Researcher: The target is an archaeal ABM domain-containing protein: MRLTYIEIVKQKVISSRPLGKSMYCRVNHIQFEASKGDEIMELLESKRATMEALPGIQSICTIVTGEGEITSFAVYDTKDNFDAAAAEVGKIMGGFAAYFTAPPVSKEGPAIFNL

The starting nanobody, numbered sequentially along its chain, is: EVQLVESGGGLVQAGGSLRLFCAASGFPVSAYFVAWLRQAPGKRREWVADIFLRSLINYADSVKDRFTISRDNAKNTVSLQMNSLKPEDTAIYFCARPERLEGGVFPRNEDEFDYWGQGTQVTVSS

Modelled complex:
């Protein structure tokens, strides 16, 4: 089924959401064996397509915060898609688990400000 | 004991090449930020290049596209390949490491480095 121009324009307008409601996010702080940082970066790259295919994923940014420390921030367009992605996210995290030196510290919640 | 030992310096004609080696002991180069700095006569040590993780490599503008930093985790060494050398590259070259990164901020000032090798002299003749 193909969308008409009007339906495409409506979908762009509909995707605009009021502040403080629409997006849902997760922050992960990960500690890993510091000598395995190269392997972690290679594994992240190998999961790029899988991460891009997550339901409703808008952005994933992973930063280095020190030796053996990374912080990752993921933004989903809705909580429903965040929930729908959970099994695949669990499989992705499972691929990193052998490198962890501590359980990941995770927080999740609705976005209250986004540019 | 953290130790860094540089080697590979020498006298070379302008336009020539040299490869420097930094042999590390007491820590794995795979886990730490390591940088090359250089000290020309009468000057402070200036940052040249650094490596952290496989893809976090940076160069000073004055050496970009001529120098290549690399790491051999099995030999626990960091290397600096220096091509198209100029008389301005004449200096004592040091490898150095901070005790730890401050929130992932990469040090560039010599005062931010805690462990140093003895240095290796590079002299580029006209």
């Amino acid at each position: 089924m193909r969308l008409t121009y009007i339906e495409i324009v409506k979908q762009k307008v509909i995707s605009s959401r009021p502040l403080g409601k629409s997006m849902y996010c997760r922050v992960n702080h990960i500690q890993f064996e510091a000598s395995k940082g190269d392997e972690i970066m290679e594994l992240l790259e190998s999961k790029r397509a899988t991460m891009e295919a997550l339901p409703g994923i808008q952005s994933i940014c992973t930063i280095v915060t020190g030796e053996g420390e990374i912080t990752s921030f993921a933004v989903y367009d809705t909580k429903d898609n965040f929930d729908a992605a959970a099994a695949e996210v669990g499989k992705i995290m499972g691929g990193f688990a052998a490198y962890f030196t501590a359980p990941p510290v995770s927080k999740e919640g609705p976005a209250i400000f986004n540019l | 004991e953290v130790q860094l030992v540089e080697s590979g310096g020498g006298l070379v004609q302008a336009g020539g090449s040299l490869r420097l080696f930094c042999a590390a002991s007491g820590f794995p180069v795979s886990a730490y930020f390591v940088a090359w700095l250089r000290q020309a006569p009468g000057k402070r040590r200036e940052w040249v290049a650094d490596i952290f993780l496989r893809s976090l490599i940076n160069y000073a503008d004055s050496v970009k596209d001529r120098f290549t930093i690399s790491r051999d985790n099995a030999k626990n060494t960091v290397s600096l390949q220096m091509n198209s050398l100029k008389p301005e590259d004449t200096a004592i070259y040091f490898c150095a490491r901070p005790e730890r990164l401050e929130g992932g901020v990469f040090p560039r000032n010599e005062d931010e480095f805690d462990y140093w090798g003895q240095g290796t002299q590079v002299t580029v003749s006209s």

How does it sit?

Modeller: Every structure and binding outcome here comes from computation, not measurement. The binder's CDR1 rests Ser30 and Ala31 on the target's Ala34–Ser35 loop. In CDR2, Phe52 lies against target Val64 and Glu67, while Leu53 and Arg54 cover the target helix carrying Gly37, Asp38, Met41 and Glu42. Framework Arg71 and Asn73 engage target Asp38, and Leu101 in CDR3 meets target Glu67.

Researcher: What happens to binding if we change the binder with Tyr32→Arg?

Modeller: It is predicted to improve. This CDR1 tyrosine only grazes target Glu67, whereas arginine forms a salt bridge with it, and neighbouring binder Phe33 gains a backbone hydrogen bond to the same glutamate. Charge pairing probably explains the gain, and this variant becomes the baseline.

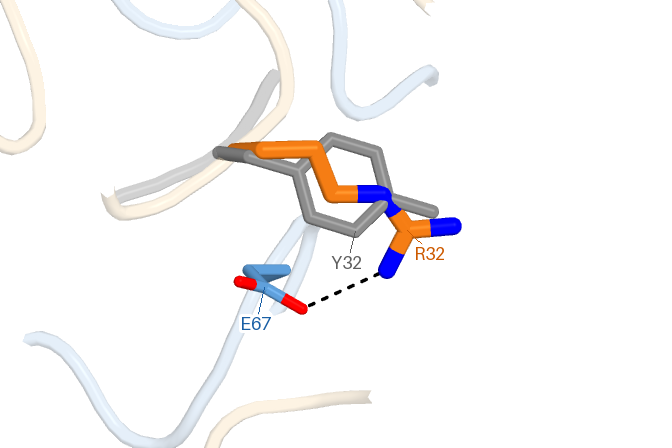
Tyr32→Arg beside target Glu67, with the old side chain gray, the new one orange and target residues blue. These views use one predicted model apiece and draw its polar contacts as dashes; some don't hold up in repeat predictions, and the text doesn't count them.

Researcher: So if I introduce Phe33→His, Arg54→Lys and Ser55→Met, does binding go down?

Modeller: No, predicted binding holds about steady. Histidine loses the backbone bond to target Glu67, while methionine in CDR2 settles against target Met41, which serine hardly reaches. Lysine preserves arginine's contacts, including a salt bridge to target Glu42. Loss and gain may cancel, and the baseline stays.

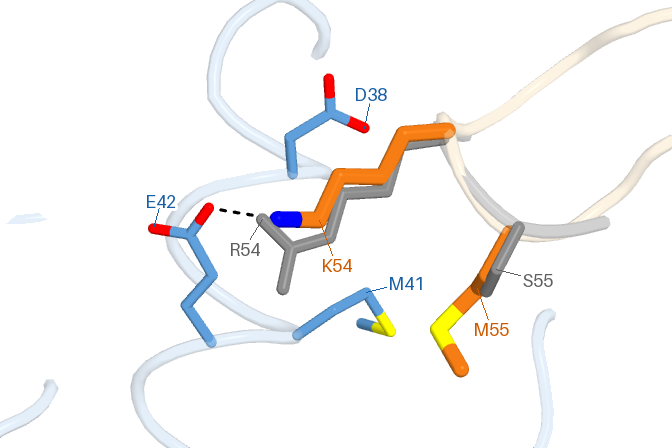
Arg54→Lys and Ser55→Met with target Asp38, Met41 and Glu42.

Researcher: Should Arg32→Glu be considered a gain-of-binding variant?

Modeller: No, it loses a great deal of predicted binding, and no reliable pose emerges. An acid replaces the positive partner of target Glu67, probably turning attraction into repulsion.

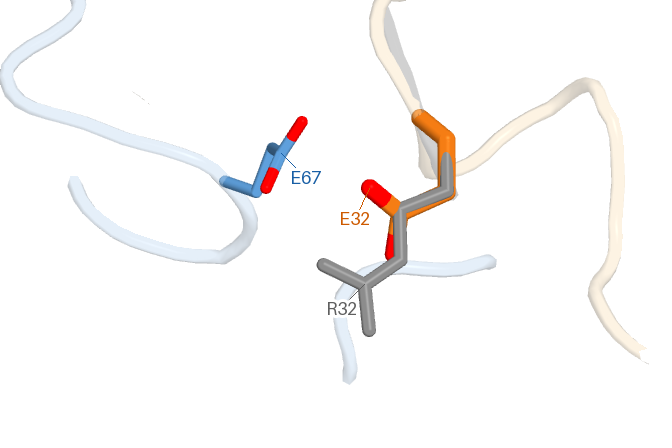
Arg32→Glu laid onto the baseline pose, near target Glu67.

Researcher: Can you tell me how binding shifts, if at all, with Ala31→Trp, Arg54→Lys and Gly104→Tyr?

Modeller: The prediction shifts sharply downward, leaving the binder's placement uncertain. In the baseline, Ala31 fits against target Ala34 and Ser35, and Gly104 in CDR3 skims target Val64 and Thr65. Large rings could crowd either spot, but no single change can be blamed.

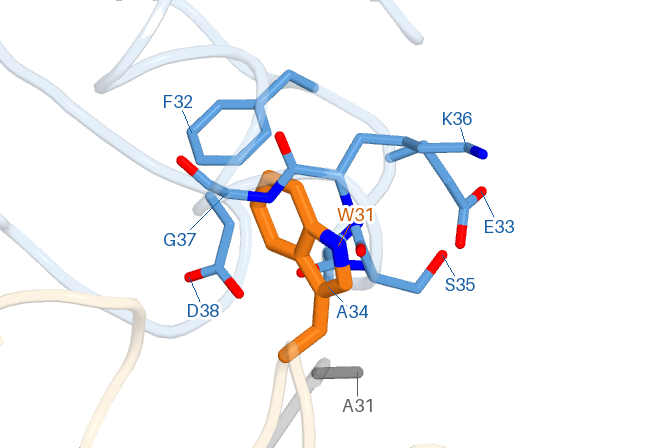
Ala31→Trp laid onto the baseline pose, with target residues Phe32 through Asp38.

Researcher: I'm deciding whether to order Leu53→Ser. Does it bind better or worse than the baseline?

Modeller: Worse; expected binding drops. Leucine covers Gly37 and Met41 on the target helix, a surface suited to a nonpolar side chain. Small, polar serine probably gives up that packing, though there is no dependable pose to inspect.

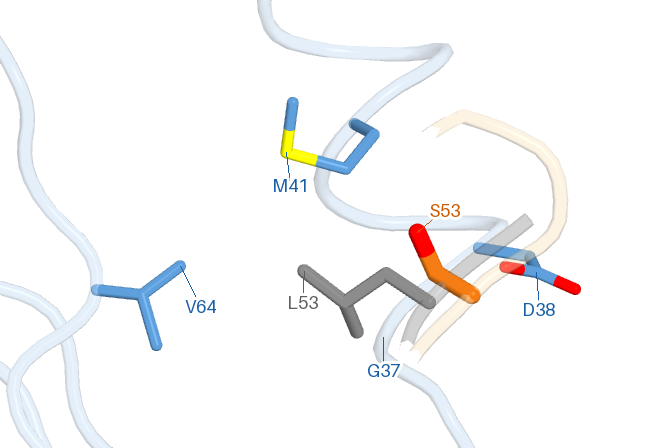
Leu53→Ser with target Gly37, Asp38, Met41 and Val64.

Researcher: What happens if we go with Gly103→Leu?

Modeller: Modelled binding gets weaker. This CDR3 glycine brushes target Thr65 and Gly66, and with leucine the binder cannot be placed confidently. The loop may need glycine's small size or backbone freedom.

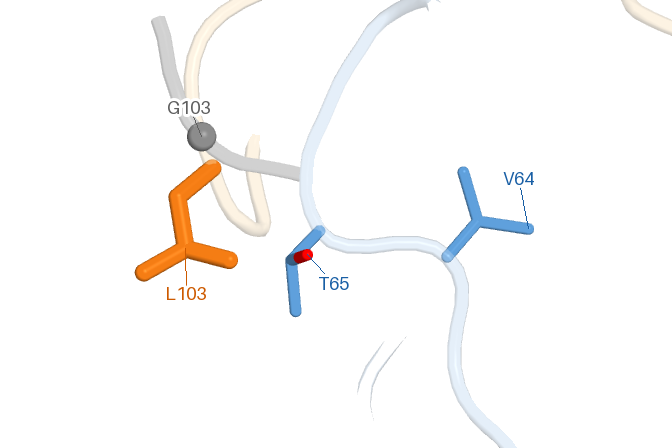
Gly103→Leu with target Val64 and Thr65.

Researcher: If I introduce Pro28→Gln, Ser30→Phe and Phe52→Leu, does binding go down?

Modeller: No, it is predicted to go up, so all three enter the baseline. Position 28 in CDR1 stays in glancing contact with target Ser35. Phe30 lies against that serine but loses Ser30's hydrogen bond to its backbone. Leu52 touches target Val64 and Glu67 more lightly than phenylalanine does. Meanwhile, binder Arg54 gains a salt bridge to target Asp38 and loses packing against Glu42. The new bridge may help, but this variant cannot separate the three changes.

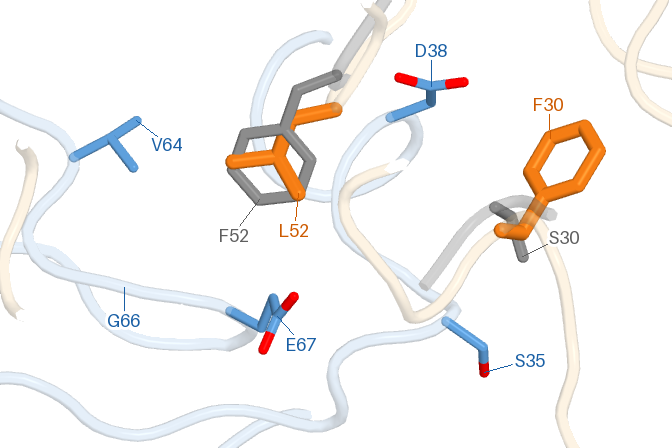
Ser30→Phe and Phe52→Leu with target Ser35, Asp38, Val64, Gly66 and Glu67.

Researcher: Should Ala31→Ser with Phe33→Glu and Ser55→Phe count as a gain-of-binding variant?

Modeller: No, computed binding falls steeply, with no trustworthy pose. The changes affect Ala31's fit on the target loop, Phe33's backbone bond site beside target Glu67, and CDR2. An acid near Glu67 could be repelled, though either other change might also contribute.

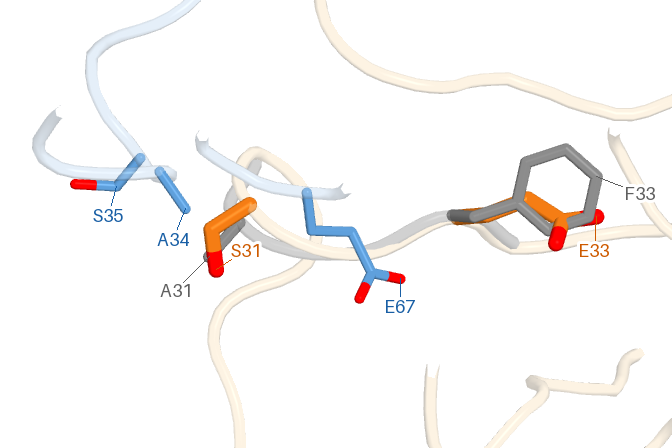
Ala31→Ser and Phe33→Glu laid onto the baseline pose, with target Ala34, Ser35 and Glu67.

Researcher: How does binding shift, if at all, with Gly103→Lys?

Modeller: It shifts downward in the prediction. Lysine only grazes target Thr65 and loses glycine's light touch on Gly66. Since both leucine and lysine fare worse, size or loop shape seems more important here than charge.

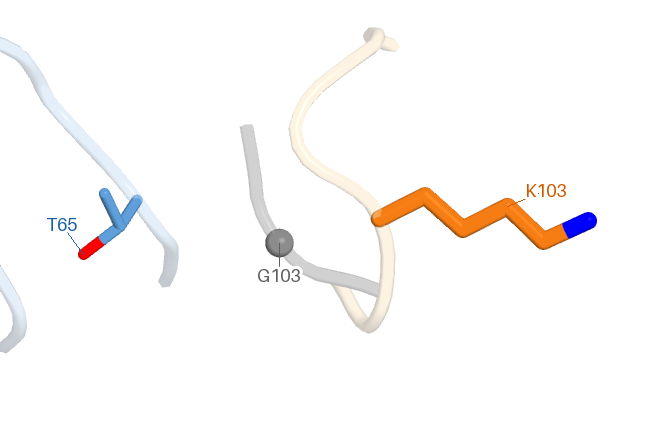
Gly103→Lys beside target Thr65.

Researcher: I'm considering ordering Phe30→Ser. Does it bind better or worse than the baseline?

Modeller: Better; predicted binding improves, and serine returns to the baseline. Both residues rest against target Ser35, and the starting hydrogen bond does not reappear, so the contacts don't explain the gain. It does suggest that the earlier triple change owes its advantage to Gln28, Leu52 or both.

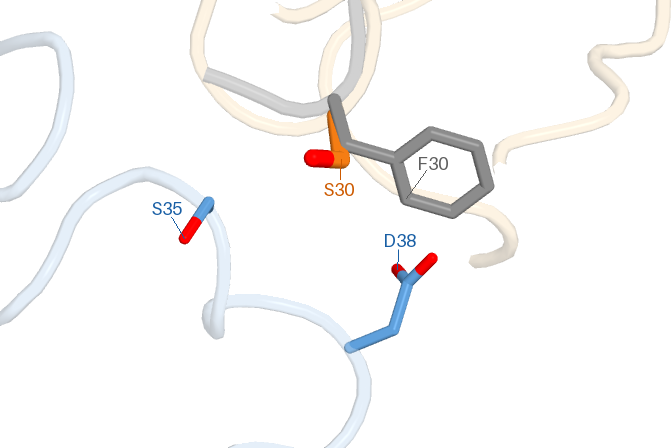
Phe30→Ser with target Ser35 and Asp38.

Researcher: What happens to binding with Gly104→Leu?

Modeller: It is expected to get much weaker. Leucine presses against target Thr65, where glycine only skims Val64 and Thr65. Closer contact alone doesn't explain a loss; perhaps accommodating the side chain strains CDR3 beside this strand.

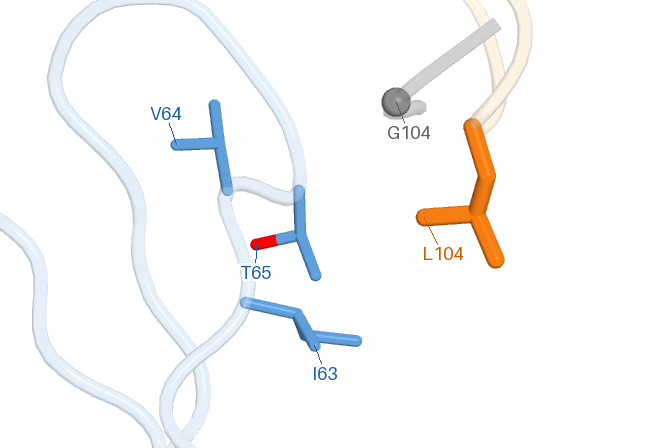
Gly104→Leu with target Ile63, Val64 and Thr65.

Researcher: So if I introduce Ala31→Gly, Leu53→Trp and Leu101→Phe, does binding go down?

Modeller: Yes, modelled binding drops sharply. Glycine gives up alanine's fit against target Ala34 and Ser35. Tryptophan keeps leucine's helix contacts and adds target Phe32, Val64 and Ile70. Phe101 stays against target Gly66 and Glu67 but loses the backbone hydrogen bond to Glu67, while binder Gly103 gains one with the backbone of target Thr65. The losses may outweigh the additions, but individual effects are unresolved.

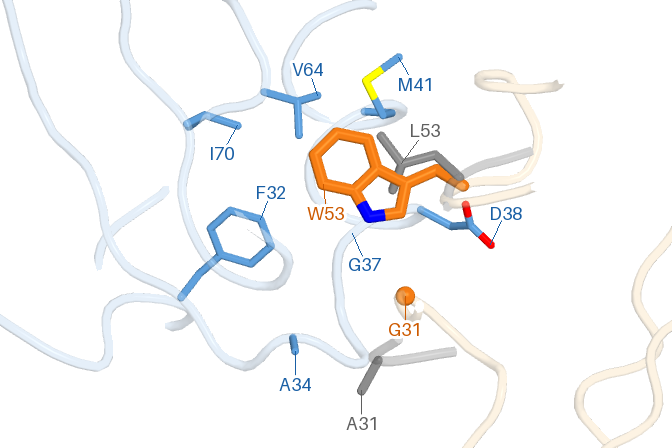
Leu53→Trp and Ala31→Gly with target Phe32, Ala34, Gly37, Asp38, Met41, Val64 and Ile70.

Researcher: Should Leu56→Met be considered a gain-of-binding variant?

Modeller: No, it loses predicted binding. Either side chain at this CDR2 position lies against target Val64, so the contacts offer no explanation. Branched leucine may simply fit better than flexible methionine.

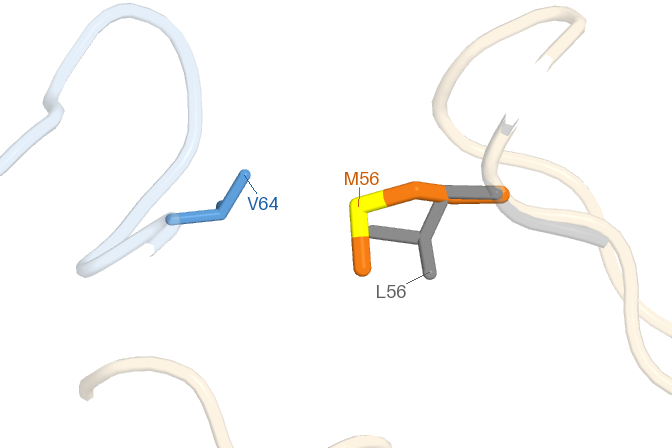
Leu56→Met beside target Val64.

Researcher: Could you tell me how binding shifts, if at all, with Gln28→Arg?

Modeller: Computed binding doesn't shift appreciably, so glutamine stays. It scarcely reaches target Ser35, and arginine finds no consistent partner, suggesting a tolerant position at the interface edge.

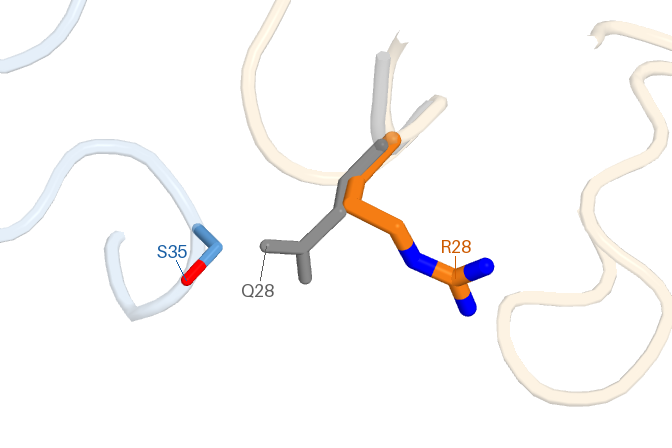
Gln28→Arg with target Ser35.

Researcher: Before I order Arg32→Asn, does it bind better or worse than the baseline?

Modeller: Worse; predicted binding drops. Short, neutral asparagine only brushes target Glu67, and the salt bridge disappears. Charge would explain the whole series here: arginine beats tyrosine and asparagine, while glutamate brings a large loss.

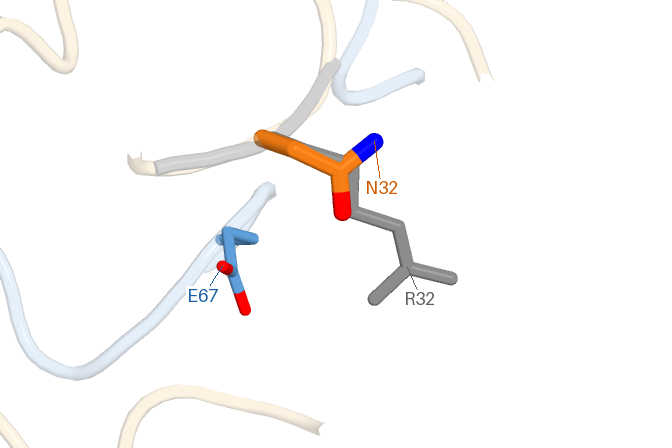
Arg32→Asn beside target Glu67.

Researcher: Which design comes out best overall?

Modeller: The one carrying Pro28→Gln, Tyr32→Arg and Phe52→Leu. It has a confidently modelled interface and is predicted to bind far better than the start: EVQLVESGGGLVQAGGSLRLFCAASGFQVSARFVAWLRQAPGKRREWVADILLRSLINYADSVKDRFTISRDNAKNTVSLQMNSLKPEDTAIYFCARPERLEGGVFPRNEDEFDYWGQGTQVTVSS

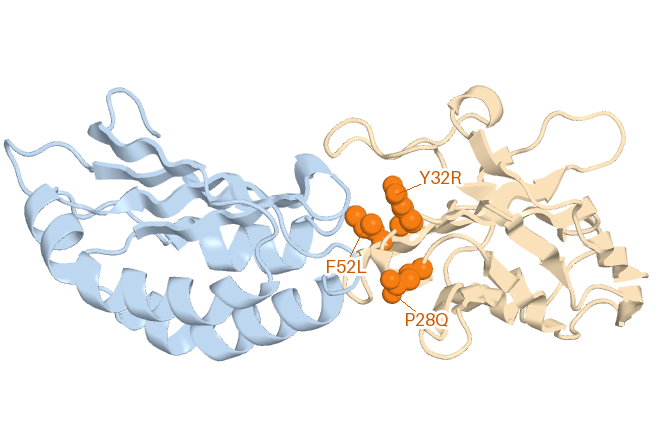
The whole final complex, with the target pale blue, the binder pale orange and side chains that differ from the start as orange spheres.

Researcher: What does this target want from a binder?

Modeller: The predictions favor positive side chains facing its acids: binder Arg32 at target Glu67, Arg54 at Asp38 and Glu42, and Arg71 at Asp38. Backbone hydrogen bonds from binder Phe33 and Leu101 also hold Glu67. For nonpolar packing, they favor Leu53 against target Gly37 and Met41, and Leu56 against target Val64.

They also favor small binder residues: Ser30 and Ala31 by the target's Ala34–Ser35 loop, and Gly103 and Gly104 along its strand. They argue against an acid at binder position 32, a small polar residue at 53, and bulk at 30, 103 or 104, even when that bulk adds contact.